# Designing a minibinder for a gluconate 2-dehydrogenase subunit 3 family protein

The target is a bacterial gluconate 2-dehydrogenase subunit 3 family protein.

Target: MNPSRRNFIKTIAVGMLGKGLISSFPFQAFGETEKFEDGFEIQKGFKVFNRETQKSMEALADTLVPGAKKLGIRQIFMDNISKDPGAAGFFDAGFWNLDTISKTRFKKPFYALEKKEEKEEVINHVSVKNRTFFKQFRETVINLYYTHPEVWKKLSYNGPPQPRGFMDYSSPPKV

Starting binder: MTEKEKEKIIIILYLIQHILKIILEALIELAKNSEEKEKIEKLIEIVKKLIIENMKAIEELEDE

Predicted structure:
Amino acid sequence: MNPSRRNFIKTIAVGMLGKGLISSFPFQAFGETEKFEDGFEIQKGFKVFNRETQKSMEALADTLVPGAKKLGIRQIFMDNISKDPGAAGFFDAGFWNLDTISKTRFKKPFYALEKKEEKEEVINHVSVKNRTFFKQFRETVINLYYTHPEVWKKLSYNGPPQPRGFMDYSSPPKV
Amino acid sequence: MTEKEKEKIIIILYLIQHILKIILEALIELAKNSEEKEKIEKLIEIVKKLIIENMKAIEELEDE
Repeated sequence: MNPSRRNFIKTIAVGMLGKGLISSFPFQAFGETEKFEDGFEIQKGFKVFNRETQKSMEALADTLVPGAKKLGIRQIFMDNISKDPGAAGFFDAGFWNLDTISKTRFKKPFYALEKKEEKEEVINHVSVKNRTFFKQFRETVINLYYTHPEVWKKLSYNGPPQPRGFMDYSSPPKV
Repeated sequence: MTEKEKEKIIIILYLIQHILKIILEALIELAKNSEEKEKIEKLIEIVKKLIIENMKAIEELEDE
């Protein structure tokens, strides 16, 4: 659950865009495509946030939060934005800008950049010139990553050192 | 202009960019089998230019 970041994103969308622009989007909740593997279908034969965009989204997420790709951040992110067409449109445009810069400078979309230096140059540009998109994306990914049940299971550390005084923890106990 | 008002404009520009992308893709699809292909291709070039100018506007506002 990511209530503080979800609320932040909702607050930005409502406060900045006004309800008329978001409600005027032609998208109903996206949706007969449960996996969203090829994006969100807005009309027969027309998809947004397509596979190529998702690959760059996954690559950026894993660069910013190592381990996000292994967690399945691609599907998790798509599921999260599928419920909010305004957020989906905002991020789709942001990734189009990311890939435009990547293609302009290195002739490849972001996910296809092989060199760390190339990725860093694109990220540095976007973090300044598309700062609103970059901040929102990074915080969304962080929130999705650290609130995911599988992350808690896989990244759980041993509990704190045994407390002095031999305190007994009955409910979250004692793995 | 306040920082909050600037952020509103920036988010609107992202959504305009998203809409322009959708229009571009629809025009490209329409051009494939249209008897007015040349006219549609001119519209495609106009929409491509609008997308570029919108992206520049986003970047300029973020730099302010």

Every structure and effect described here comes from computational prediction, not measurement.

## 1. K8I

Binder K8, in the first helix, only grazes target L17. What happens if it becomes isoleucine?

Prediction: The change is computed to be highly unfavorable, with no reliable binding pose. So slight a contact does not explain the loss.

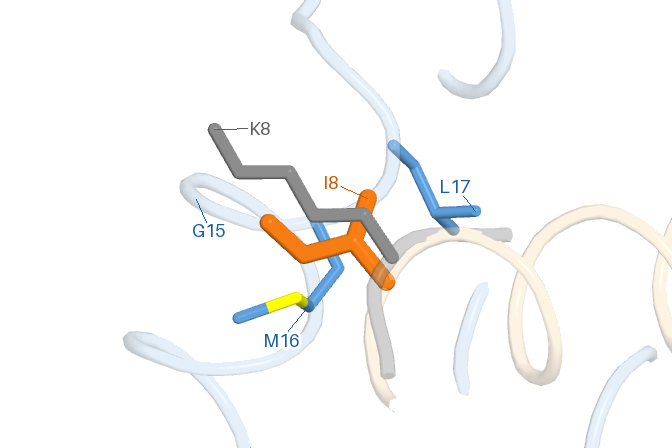
K8I near target G15, M16 and L17, with the old side chain gray, the new one orange and target residues blue. In every panel, a dashed line is a polar contact in that particular model; the text counts only contacts that most of the models share.

## 2. Y14H/M55F/D63E

Binder Y14 lies against target F90, A93, G94 and F133 and hydrogen-bonds to N130. Binder M55 touches target N97, T100 and I101, while binder D63 pairs with target K129. Can all three be replaced?

Prediction: The modelled interaction gets much weaker, and placement becomes uncertain. Histidine may cover the target's aromatic patch poorly, though no single change can be blamed.

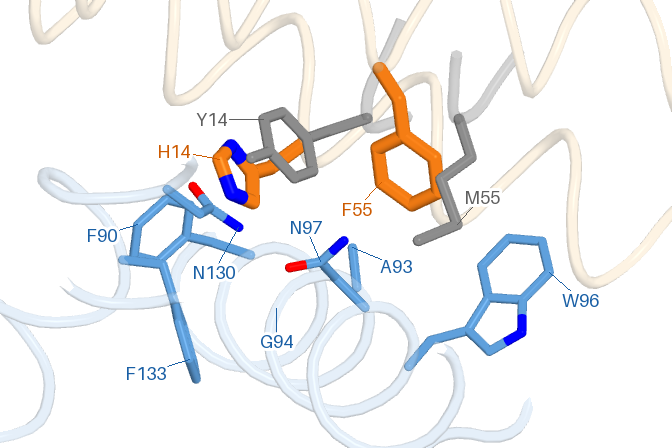
Y14H and M55F near target F90, N97, N130 and F133.

## 3. K21G

Binder K21 forms a salt bridge with target D92 and leans on W96. What does removing its side chain do?

Prediction: This is expected to be very damaging. Glycine makes no lasting contact and the binder shifts, suggesting that lysine's charge and long chain help anchor the first helix.

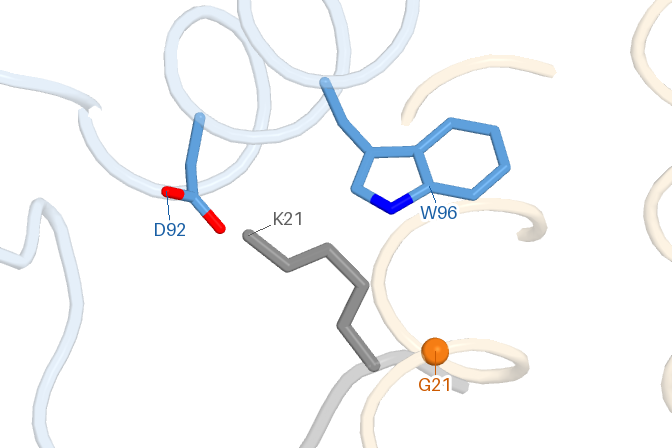
K21G beside target D92 and W96.

## 4. Y14R

Can arginine stand in for binder Y14 against target F90, G94 and F133?

Prediction: The swap is computed to be strongly unfavorable, leaving no dependable pose. This largely nonpolar patch probably suits tyrosine's ring better than a charged group.

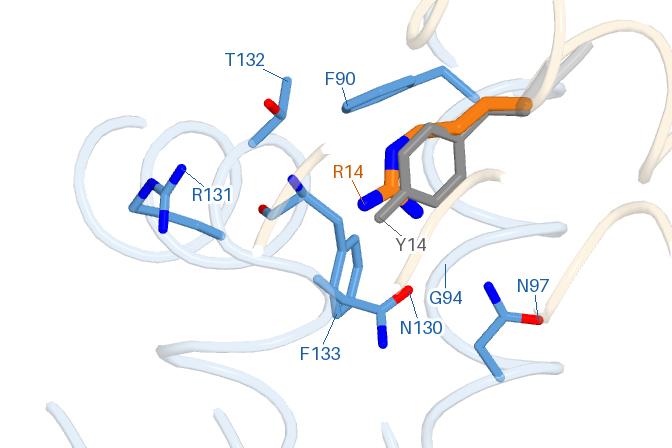
Y14R among target F90, G94, N130 and F133.

## 5. H18F/E64M

Binder H18 touches target V48, G89 and D92, hydrogen-bonding to the last. The binder's terminal E64 has no steady partner. What if both become hydrophobic?

Prediction: The modelled interaction gets stronger, and both changes are carried forward. F18 keeps the same neighbors without the hydrogen bond, while M64 remains unengaged. Nonpolar packing at 18 is a plausible cause, but it is not tested alone.

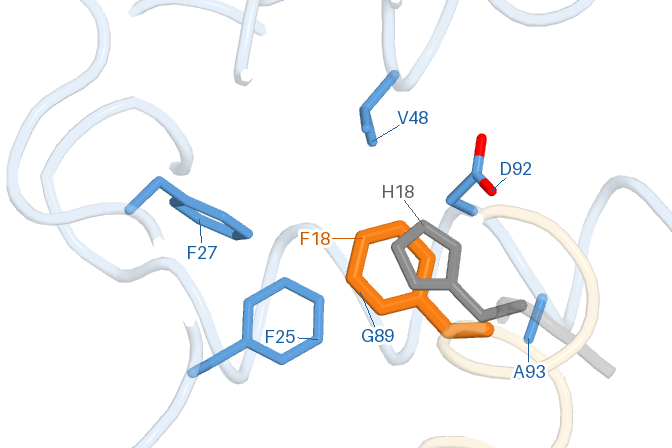
H18F near target V48, G89 and D92.

## 6. I51A/M55L/E62D

In the binder's second helix, I51 touches target W96, and M55 meets target N97, T100 and I101. In its tail, E62 contacts target K129 through T132, forming a salt bridge with R131. How do three shorter side chains fare?

Prediction: Together they are computed to be favorable, and all are kept. The pose shifts, with A51 still on W96 and L55 on N97 and T100. D62 loses the salt bridge but hydrogen-bonds to R131 and T132. The set may let the binder seat better.

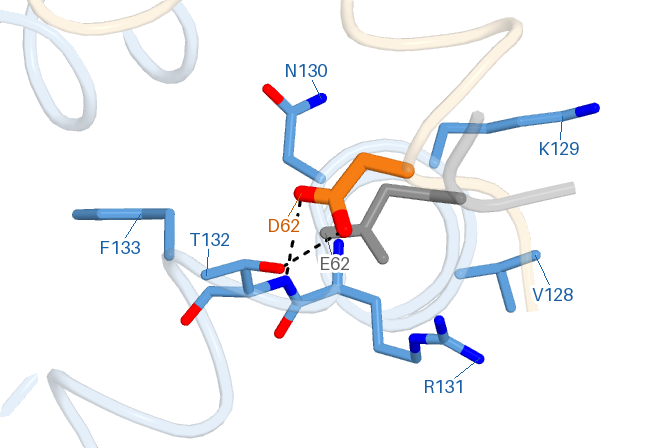
E62D beside target N130, R131 and T132.

## 7. I11Q/K21Y

Binder I11 rests on target L21 and F90. Binder K21 now hydrogen-bonds to target T53 as well as meeting D92 and W96. Do glutamine and tyrosine suit these sites?

Prediction: The pair is expected to be severely damaging, and no clear pose emerges. Losing either hydrophobic packing or the salt bridge could be responsible.

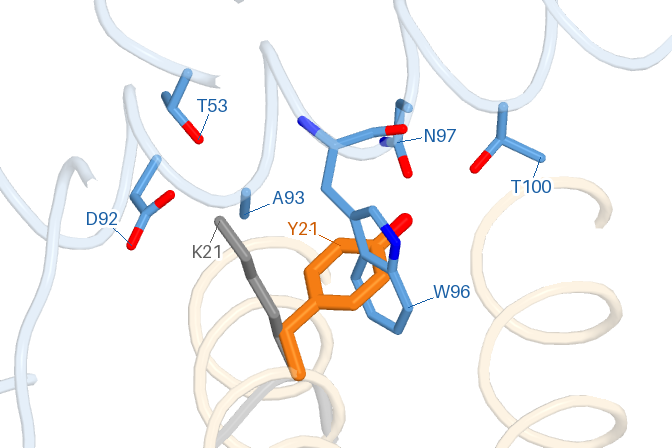
K21Y near target T53, D92 and W96.

## 8. L15M/K21V

Binder L15 touches target L21 and F25, while binder K21 pairs with target D92. What do methionine and valine do here?

Prediction: The modelled interaction gets far weaker, without a settled pose. Valine cannot form the salt bridge, a likely cost given K21G, although L15M may contribute.

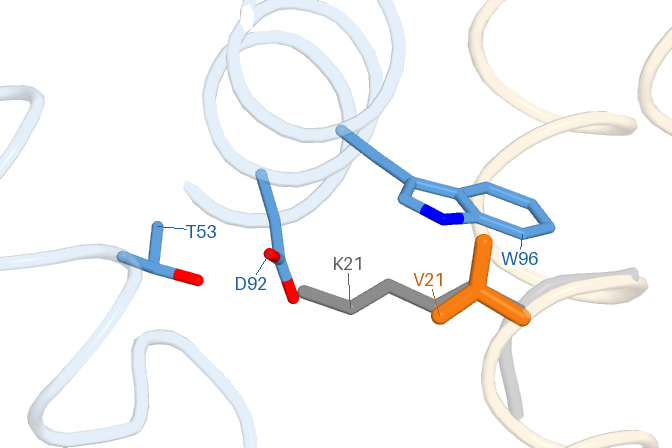
K21V near target T53, D92 and W96.

## 9. D63S

Binder D63 makes a salt bridge with target K129. What follows if neutral serine takes its place?

Prediction: The change is predicted to be advantageous and joins the best design so far. S63 still touches K129, so the charge pair appears dispensable. The contacts do not explain the gain.

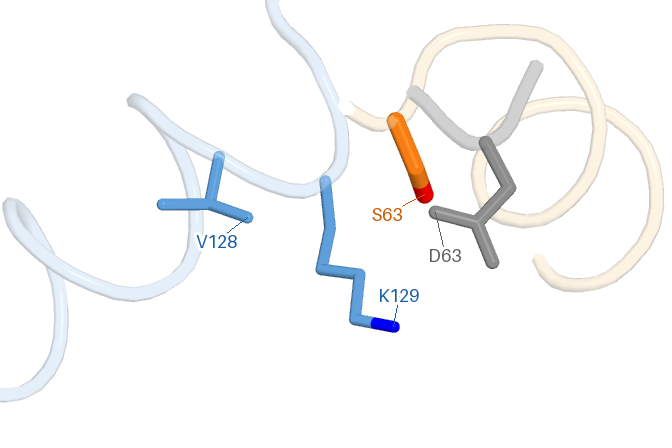
D63S beside target V128 and K129.

## 10. F18Q/K21H/D62E

Binder F18 now sits among target M16, I42, V48, G89 and D92. Binder K21 meets target D92 and W96, and binder D62 holds the target's N130 to T132 stretch. Can these polar replacements serve?

Prediction: This mutant is computed to be very unfavorable. Q18 touches only G89, H21 trades the salt bridge for a hydrogen bond, and E62 retains most contacts. Reduced packing and lost charge pairing are the likeliest causes.

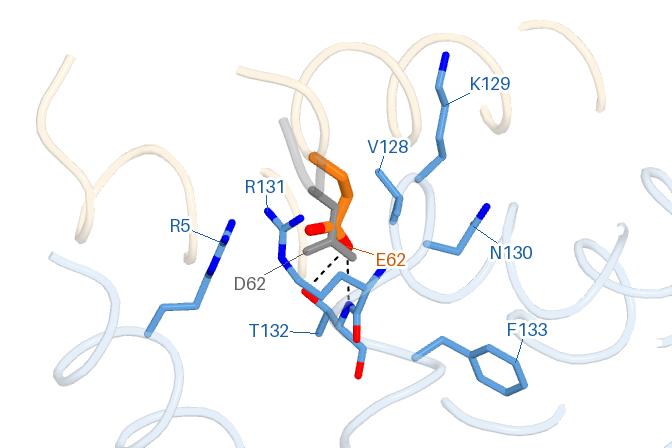
D62E near target K129, N130, R131 and T132.

## 11. A26M/I52R/D62K

Binder A26 has no regular partner, I52 brushes target T100, and D62 hydrogen-bonds to target R131 and T132. What comes of three longer side chains, two of them positive?

Prediction: The modelled interaction weakens sharply, and the binder cannot be placed reliably. Lysine may disrupt the hydrogen bonds and repel R131, but its effect is not isolated.

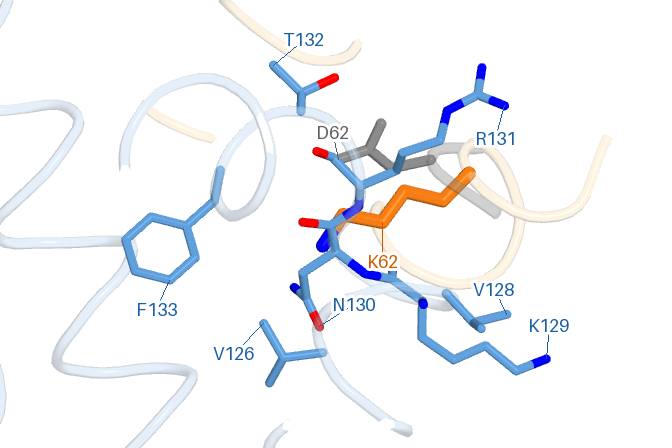
D62K beside target N130, R131 and T132.

## 12. L15T/L20V

Binder L15 contacts target M16, and binder L20 just reaches target W96. Does shrinking both matter?

Prediction: The pair is predicted to be tolerated, with little difference, and is not adopted. T15 still meets M16 and V20 lies against W96, suggesting some latitude at both positions.

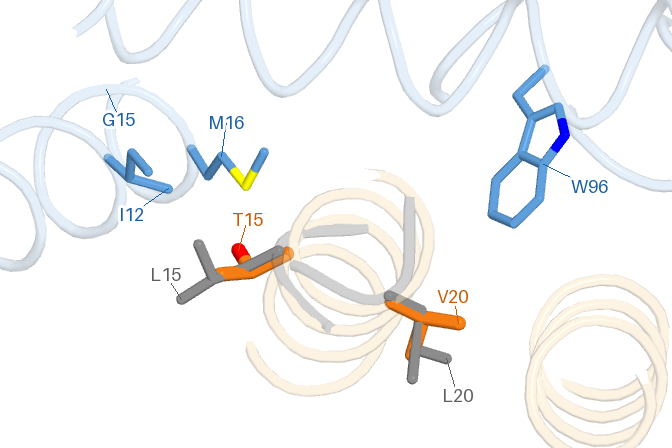
L15T and L20V with target M16 and W96.

## 13. A51V

Binder A51 sits against target W96. What do two more methyl groups bring?

Prediction: Valine is computed to be highly unfavorable. It still touches W96, but binder L55 loses target T100 and the tail loses backbone hydrogen bonds to target V128 and R131. The branched side chain may push the second helix out of position.

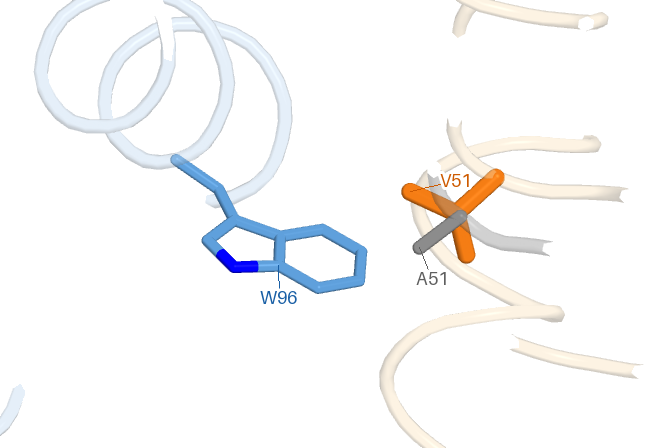
A51V beside target W96.

## 14. Y14R/L24A

Binder Y14 covers target F90, G94 and F133, and binder L24 touches target W96. How does arginine fare alongside a smaller residue at 24?

Prediction: The combination is expected to be very damaging, with no trustworthy pose. This echoes Y14R alone, so the cost of L24A remains unknown.

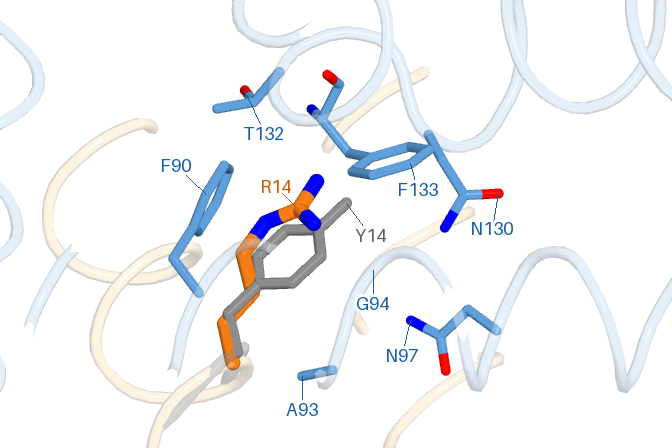
Y14R near target F90, G94 and F133.

## 15. Q17W/A26W/L55H

Binder Q17 contacts target A93 and W96 and hydrogen-bonds to N97. Binder A26 has no stable contact, and L55 meets target N97 and T100. What if all three carry rings?

Prediction: The modelled interaction gets much weaker, and no convincing pose remains. Crowding around N97 and loss of glutamine's hydrogen bond are possible reasons.

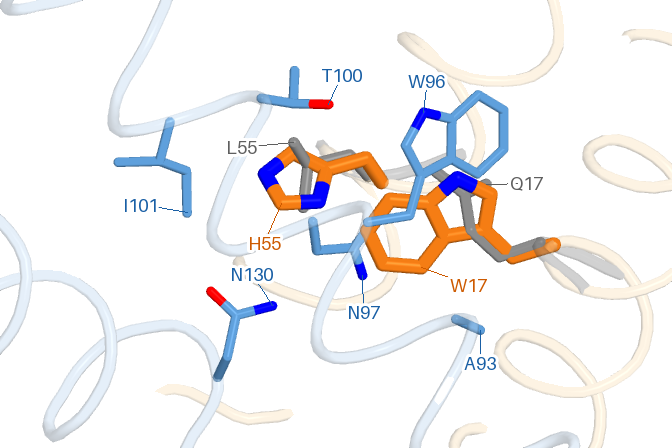
Q17W and L55H near target A93, W96, N97 and T100.

## 16. L20M

Binder L20 only skims target W96. Does a longer, more flexible side chain make a difference?

Prediction: Methionine is computed to be about neutral and is not kept. It packs against W96 while binder M64 loses target V128 and R131, perhaps offsetting any benefit.

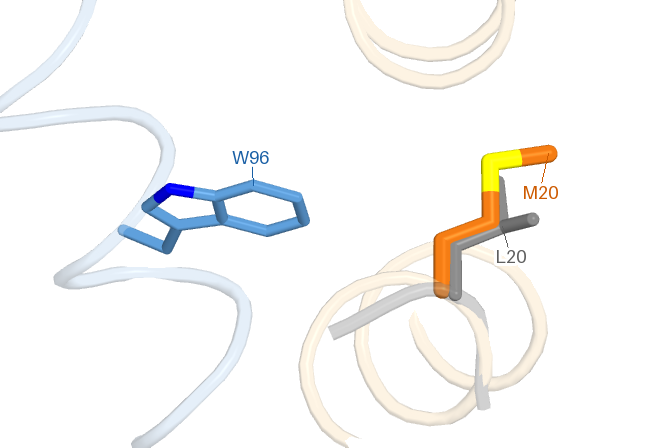
L20M beside target W96.

## What this target wants

The best design overall carries H18F/I51A/M55L/E62D/D63S/E64M. Its modelled interaction is far stronger than the starting binder's, and its interface is confidently predicted.

Final binder: MTEKEKEKIIIILYLIQFILKIILEALIELAKNSEEKEKIEKLIEIVKKLAIENLKAIEELDSM

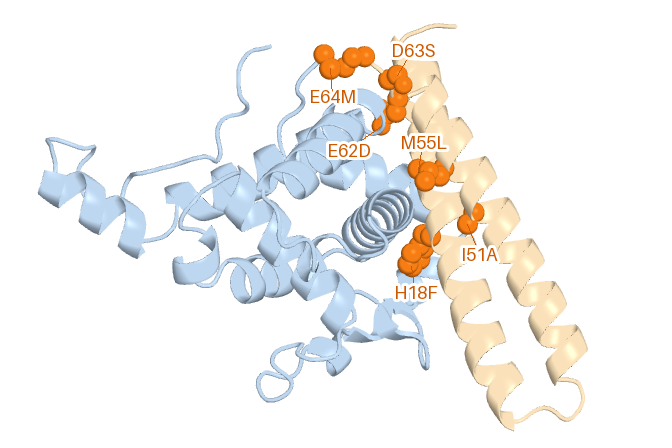
The final complex, with the target pale blue, the binder pale orange and side chains that differ from the start as orange spheres.

On the binder's first helix, the predictions favor aromatic residues at 14 and 18: tyrosine against target F90 and F133, and phenylalanine against target M16, I42 and V48. They also favor lysine at 21 to pair with target D92, and retain glutamine at 17 to hydrogen-bond with target N97.

On the second helix, they favor small alanine at 51 against target W96, accompanied by leucine at 55. In the tail, they favor aspartate at 62, hydrogen-bonded to target R131 and T132, and serine at 63. Support for binder positions 17, 18, 55, 62 and 64 comes only from combined changes, while 15 and 20 appear to allow some variation.

The predictions argue against arginine at binder position 14, removing lysine at 21, valine at 51 and, for unexplained reasons, isoleucine at 8.